Antibody Fv mutations against a KSB1 peptidylprolyl isomerase

A loop glycine was the most distinctive residue of this site: it had no side chain to offer, yet its backbone formed hydrogen bonds with both chains of the starting antibody Fv. The target was a peptidylprolyl isomerase from a candidate division KSB1 bacterium. Every structure and outcome here was computed rather than measured, so effects on binding are plausible estimates at best.

Target sequence: MKPEADHIEVQHILIGFYGSLPGQSLNRPQSEAEALAKQVFEQAQQGADFDALVRQYSNDAYPGRYKLANAGVATTEGEYDRRMMVTGFGDVAFQLEVGEIGMAAYDPEKSKYGWHIIKRLQ

Starting design: VH: EVQLVESGGGLVQPGGSLRLSCAASGFTISDYYMHWVRQAPGKGLEWVAEFRSGKDKSYYADSVKGRFTISADTSKNTAYLQMNSLRAEDTAVYYCARSHSLLVPYEPDYFDVYWGQGTLVTVSS VL: DIQMTQSPSSLSASVGDRVTITCRASQSIFKWLAWYQQKPGKAPKLLIYSASSLQSGVPSRFSGSRSGTDFTLTISSLQPEDFATYYCQQLFDNTRTFGQGTKVEIK

Numbering runs sequentially along each chain, not by an antibody scheme, and binder residues are marked heavy or light. The light chain lay against the target loop from Tyr18 to Ser25, which held that glycine, Gly23. Heavy CDR-H3 reached into a largely hydrophobic pocket lined by target Leu14, Tyr66, Met85 and Phe89. Each trial was built on and compared with the reference, the best design up to that point.

Trial 1, with tyrosine in place of light Trp32 and leucine in place of light Arg96, came out behind in the prediction. The tryptophan, in CDR-L1, had hydrogen-bonded to the backbone of target Gly19 and rested against target Leu21, Pro22 and Tyr113, while the CDR-L3 arginine only grazed target Gly23. The variant could not be placed reliably, leaving its contacts unknown.

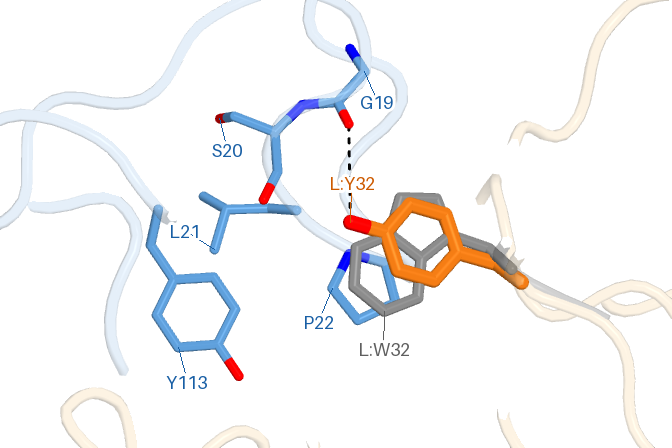
Tyrosine in place of light Trp32, with the old side chain gray, the new one orange and target Gly19, Leu21, Pro22 and Tyr113 blue. Each close-up shows one of several predicted models, with close polar atoms joined by dashes; a bond that most other predictions lack is treated as absent in the text.

Trial 2 put valine in place of light Trp32, and the modelled interaction got weaker. No dependable pose emerged, but this time the loss belonged to a single mutation. Valine is probably too small to cover the loop as an indole ring does, and its side chain cannot donate a hydrogen bond.

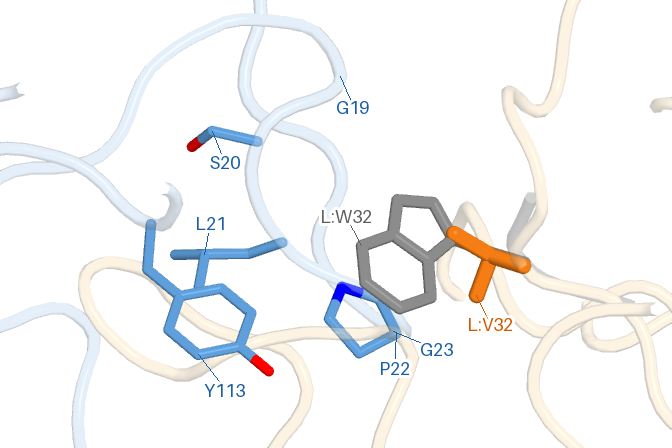
Valine in place of light Trp32, laid onto the earlier design's pose beside target Gly19 to Gly23 and Tyr113.

In trial 3, aspartate in place of heavy Tyr106 and arginine in place of light Phe92 were expected to reduce affinity. The tyrosine had leaned on target Tyr80 and Met85, and the phenylalanine on target Tyr18 and Gly19, with a backbone bond to Gly23. The new arrangement was uncertain, though charged groups would plausibly suit these surfaces less well than aromatic rings.

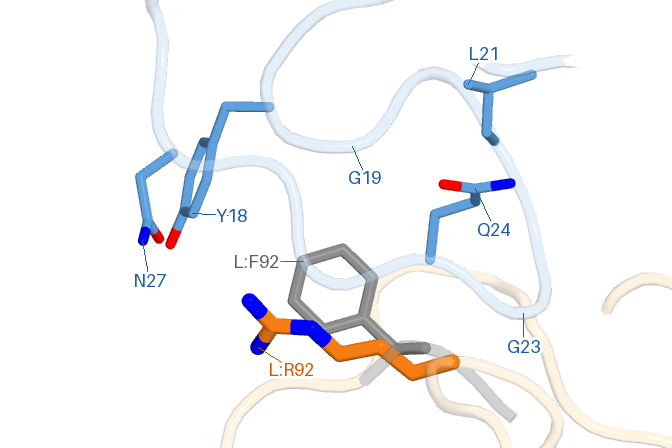
Arginine in place of light Phe92, near target Tyr18, Gly19 and Gly23.

Trial 4 combined phenylalanine in place of light Trp32 with leucine in place of light Phe92 and fell behind in the prediction. Both positions had faced the target's glycine loop, and both stayed hydrophobic while shrinking. Hydrophobicity alone may therefore be insufficient there, although there was no trustworthy pose to confirm it.

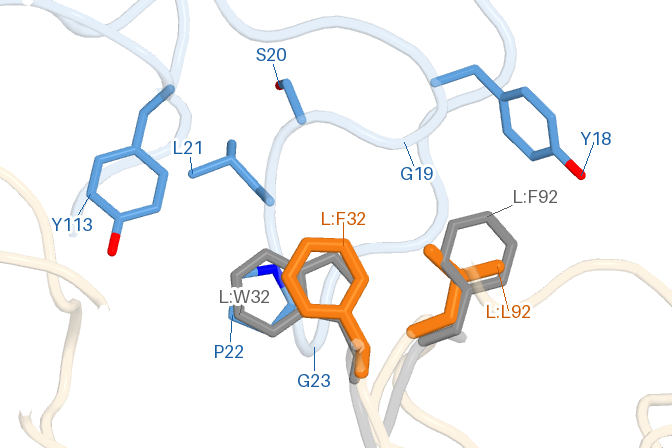
Phenylalanine in place of light Trp32 and leucine in place of light Phe92, with target Tyr18 to Gly23 and Tyr113.

Trial 5 put glutamate in place of heavy Pro108, and the modelled interaction got stronger, making this the reference. Like the proline, the glutamate only brushed target Lys112 and Tyr113, now along with Met84. The gains appeared beside it in CDR-H3: the heavy Tyr106 backbone and heavy Asp109 hydrogen-bonded to target Tyr113, and the heavy Glu107 backbone to target Lys112. Removing the rigid proline may have let the loop settle against the target.

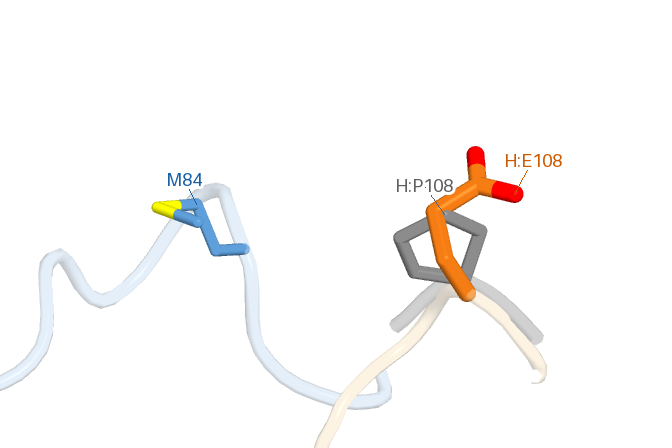
Glutamate in place of heavy Pro108, beside target Met84.

With aspartate in place of heavy Glu107 and phenylalanine in place of light Trp32, trial 6 was expected to reduce affinity. The aspartate kept the backbone bond to target Met84 and added contact with Val86. The phenylalanine still covered target Leu21 and Pro22 but, lacking the indole NH, lost the bond to Gly19. Elsewhere, heavy Asp109 lost a salt bridge to target Lys112 and heavy Pro105 left target His12, although heavy Val104 gained a backbone bond to target Tyr66. Either mutation could have been responsible.

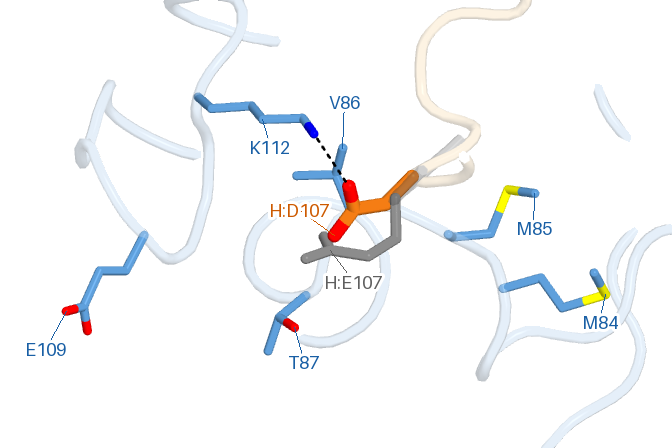
Aspartate in place of heavy Glu107, near target Met84, Val86 and Lys112.

Trial 7, with glutamate in place of heavy Leu102 and asparagine in place of light Arg96, left predicted binding about the same, and the reference stayed. The glutamate exchanged leucine's packing against target Pro22 for a hydrogen bond to target Gln24, while the asparagine gave up a faint contact with target Gly23. The polar contact may have roughly repaid the hydrophobic one.

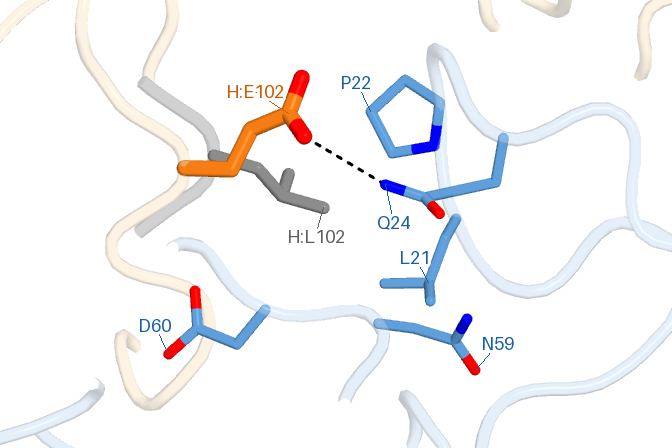
Glutamate in place of heavy Leu102, near target Pro22 and Gln24.

Phenylalanine in place of heavy Leu103 came out about level in the prediction in trial 8 and was not kept. The leucine had skimmed target Tyr66 and Tyr80, whereas the ring settled against target Leu21, Pro22 and Asp60. The contacts did not explain why this extra packing brought no benefit.

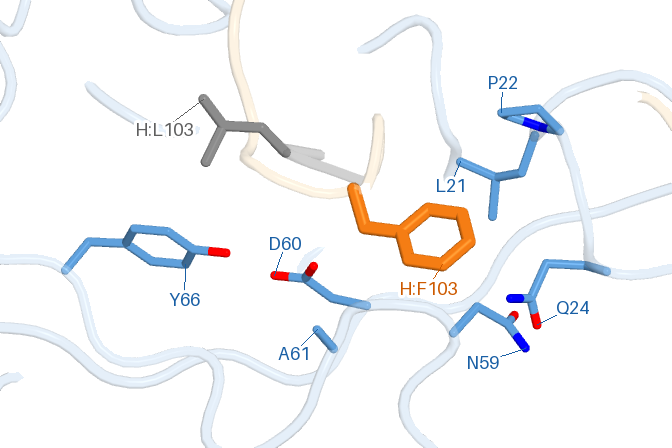
Phenylalanine in place of heavy Leu103, with target Leu21, Pro22, Asp60 and Tyr66.

Trial 9 introduced threonine in place of heavy Leu102 and tyrosine in place of light Phe30, and the modelled interaction got much weaker. The threonine preserved contact with target Pro22. In CDR-L1, the phenylalanine had lain against target Tyr18 and Gly19, but the tyrosine retained only Gly19. Losing that aromatic partner may have mattered, though it hardly explained so large a drop.

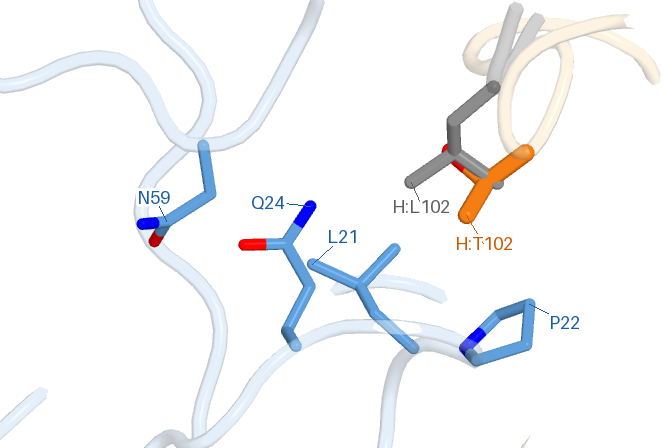
Threonine in place of heavy Leu102, near target Leu21, Pro22 and Gln24.

In trial 10, glutamate in place of heavy Lys57 and alanine in place of heavy Glu107 were expected to enhance affinity, and both entered the reference. Heavy position 57, in CDR-H2, had no lasting target contact before or after, but nearby heavy Lys55 gained packing against target Arg55 and a hydrogen bond to its backbone. The alanine kept its position's backbone bonds to target Met84 and Lys112, suggesting that the glutamate side chain had been dispensable. Neither mutation could be credited separately.

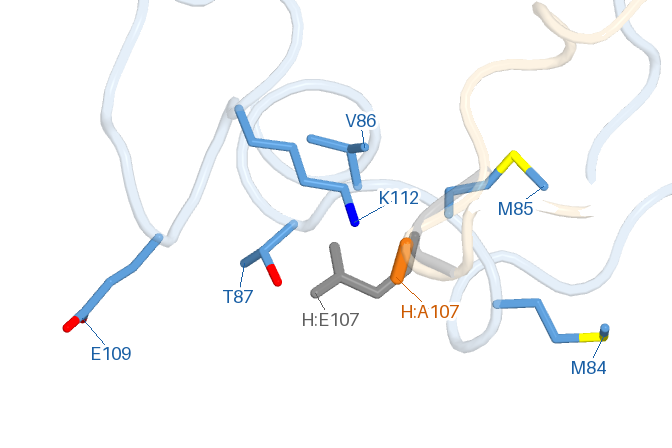
Alanine in place of heavy Glu107, with target Met84, Val86, Glu109 and Lys112.

Trial 11, with serine in place of light Leu91, came out far behind in the prediction. This CDR-L3 position lost its backbone hydrogen bond to target Gly23 and was left just grazing target Lys112. Light Phe92 also came off target Tyr18, and heavy Tyr106 lost its bond to target Tyr113. Since serine has the same backbone groups, the leucine's bulk probably helped hold the loop in position.

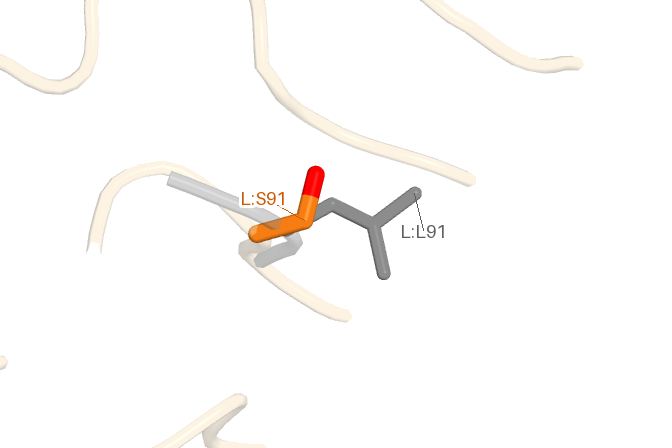
Serine in place of light Leu91, with the old binder laid onto the new pose and no target residue near enough to draw.

Glutamine in place of heavy Tyr33 and isoleucine in place of heavy Pro105 strengthened the modelled interaction in trial 12, and both were carried forward. The glutamine, in CDR-H1, dropped a marginal contact with target Ala61. The isoleucine kept proline's contacts with target Tyr66 and Phe89 and its backbone bond to Val86, while exchanging His12 for Tyr80. Heavy Leu102, Leu103 and Val104 gained packing against target Tyr113, Tyr80 and Asp60, respectively. A snugger CDR-H3 may have outweighed the loss of heavy Lys55's contacts with target Arg55 and heavy Tyr106's bond to target Tyr113, but neither mutation was tested alone.

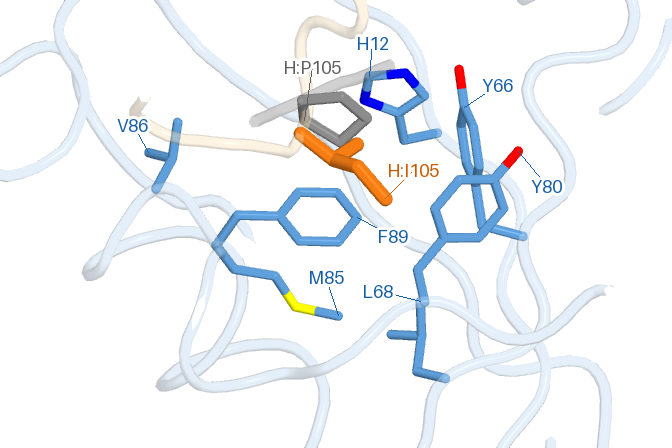
Isoleucine in place of heavy Pro105, among target His12, Tyr66, Tyr80, Val86 and Phe89.

Trial 13 paired leucine in place of heavy Tyr110 with leucine in place of light Asp93; expected affinity was essentially unchanged, and neither was kept. The tyrosine's slight contact with target Met84 disappeared, and the aspartate's loose approach to target Gly23 through Ser25 narrowed to Gly23. Both positions seemed peripheral. Elsewhere, heavy Val104 gained contact with target Tyr113, while heavy Lys55 lost its bond to target Ser58.

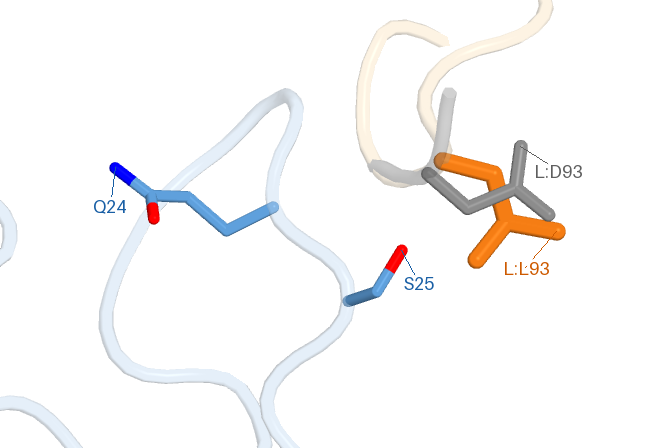
Leucine in place of light Asp93, beside target Gln24 and Ser25.

In trial 14, arginine in place of heavy Lys55 and tyrosine in place of light Phe30 weakened the modelled interaction. The arginine bonded to the backbone of target Asp60 instead of Ser58, and the tyrosine maintained contact with target Tyr18 and Gly19. These modest shifts offered no clear cause.

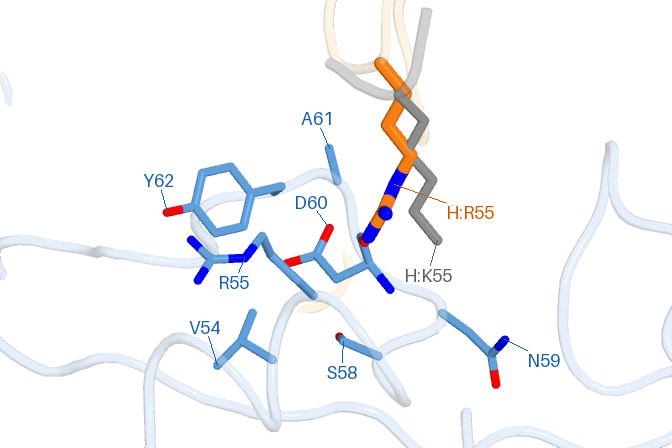
Arginine in place of heavy Lys55, near target Arg55, Ser58 and Asp60.

Trial 15, with histidine in place of heavy Arg52 and arginine in place of heavy Val104, was expected to reduce affinity sharply. The shorter histidine lost the hydrogen bond from CDR-H2 to the backbone of target Gly23. The new arginine kept valine's contacts with target Leu14 and Asp60 and reached Leu21 and Pro22, bonding to the latter's backbone. However, heavy Leu102 left target Tyr113, heavy Ile105 shifted from target Tyr80 to Met85, and heavy Tyr106 lost a bond to target Asp81. A long, charged residue may have disturbed the pocket, and the missing glycine bond may also have contributed.

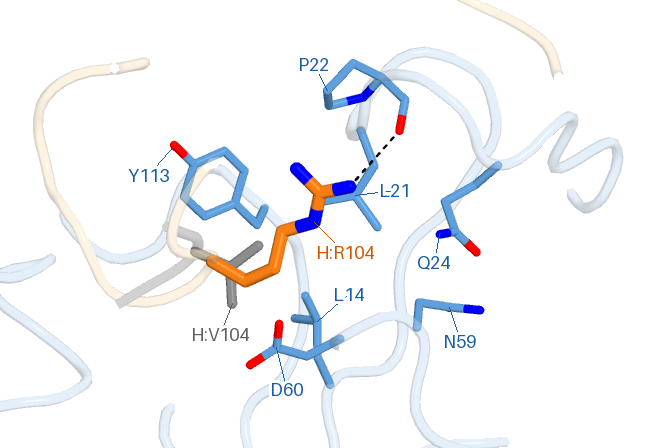
Arginine in place of heavy Val104, among target Leu14, Leu21, Pro22 and Asp60.

Tyrosine in place of light Phe30 and isoleucine in place of light Lys31 put trial 16 far behind in the prediction. The isoleucine removed a positive charge close to target Lys112, but neither new residue stayed in contact with the target. Light Trp32 also lost target Leu21, although light Gln27 gained a hydrogen bond to target Tyr18. Lost CDR-L1 packing apparently outweighed any relief of repulsion.

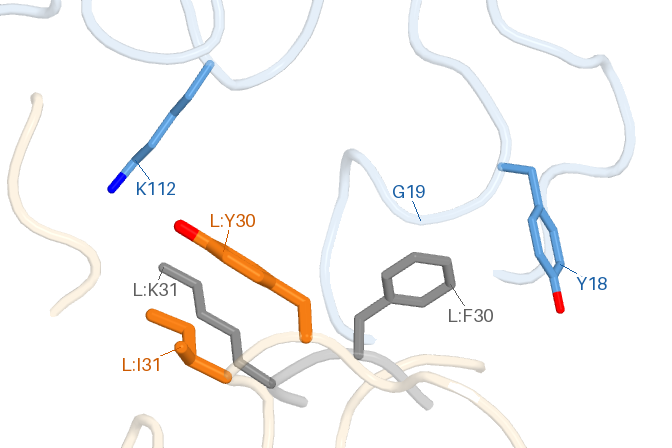
Tyrosine in place of light Phe30 and isoleucine in place of light Lys31, with target Tyr18, Gly19 and Lys112.

The best design was that of trial 12, which had a confidently modelled interface and came out far ahead of the start in the prediction. It carried heavy Gln33, Glu57, Ile105, Ala107 and Glu108, with the light chain unchanged.

Final design: VH: EVQLVESGGGLVQPGGSLRLSCAASGFTISDYQMHWVRQAPGKGLEWVAEFRSGKDESYYADSVKGRFTISADTSKNTAYLQMNSLRAEDTAVYYCARSHSLLVIYAEDYFDVYWGQGTLVTVSS VL: DIQMTQSPSSLSASVGDRVTITCRASQSIFKWLAWYQQKPGKAPKLLIYSASSLQSGVPSRFSGSRSGTDFTLTISSLQPEDFATYYCQQLFDNTRTFGQGTKVEIK

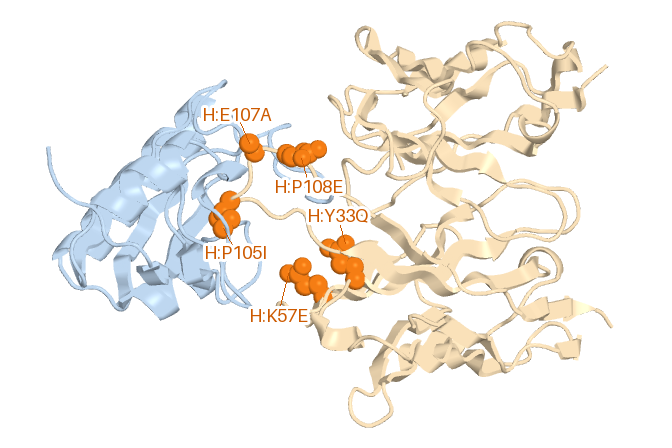
The whole final complex, with the target pale blue, the binder pale orange and the side chains that differ from the start as orange spheres.

For the target's pocket, the predictions favored a hydrophobic CDR-H3 tip, with branched aliphatic residues at heavy 104 and 105 and tyrosine at heavy 106. Alanine sufficed at heavy 107, where the backbone made the bonds. Glutamate was preferred to proline at heavy 108, the only gain traced to a single mutation, and heavy Asp109 supplied an acidic partner for target Lys112. Heavy 102, 103 and 110 and light 93 and 96 each tolerated a substitution.

Along the target's glycine loop, the predictions favored phenylalanine at light 30 and 92, tryptophan at light 32 and leucine at light 91, with heavy Arg52 bonding to target Gly23. The clearest things to avoid were small replacements for light Trp32 or Leu91. Tyrosine at light 30 and charges at heavy 104, heavy 106 or light 92 were also disfavored, though each was seen only alongside another mutation.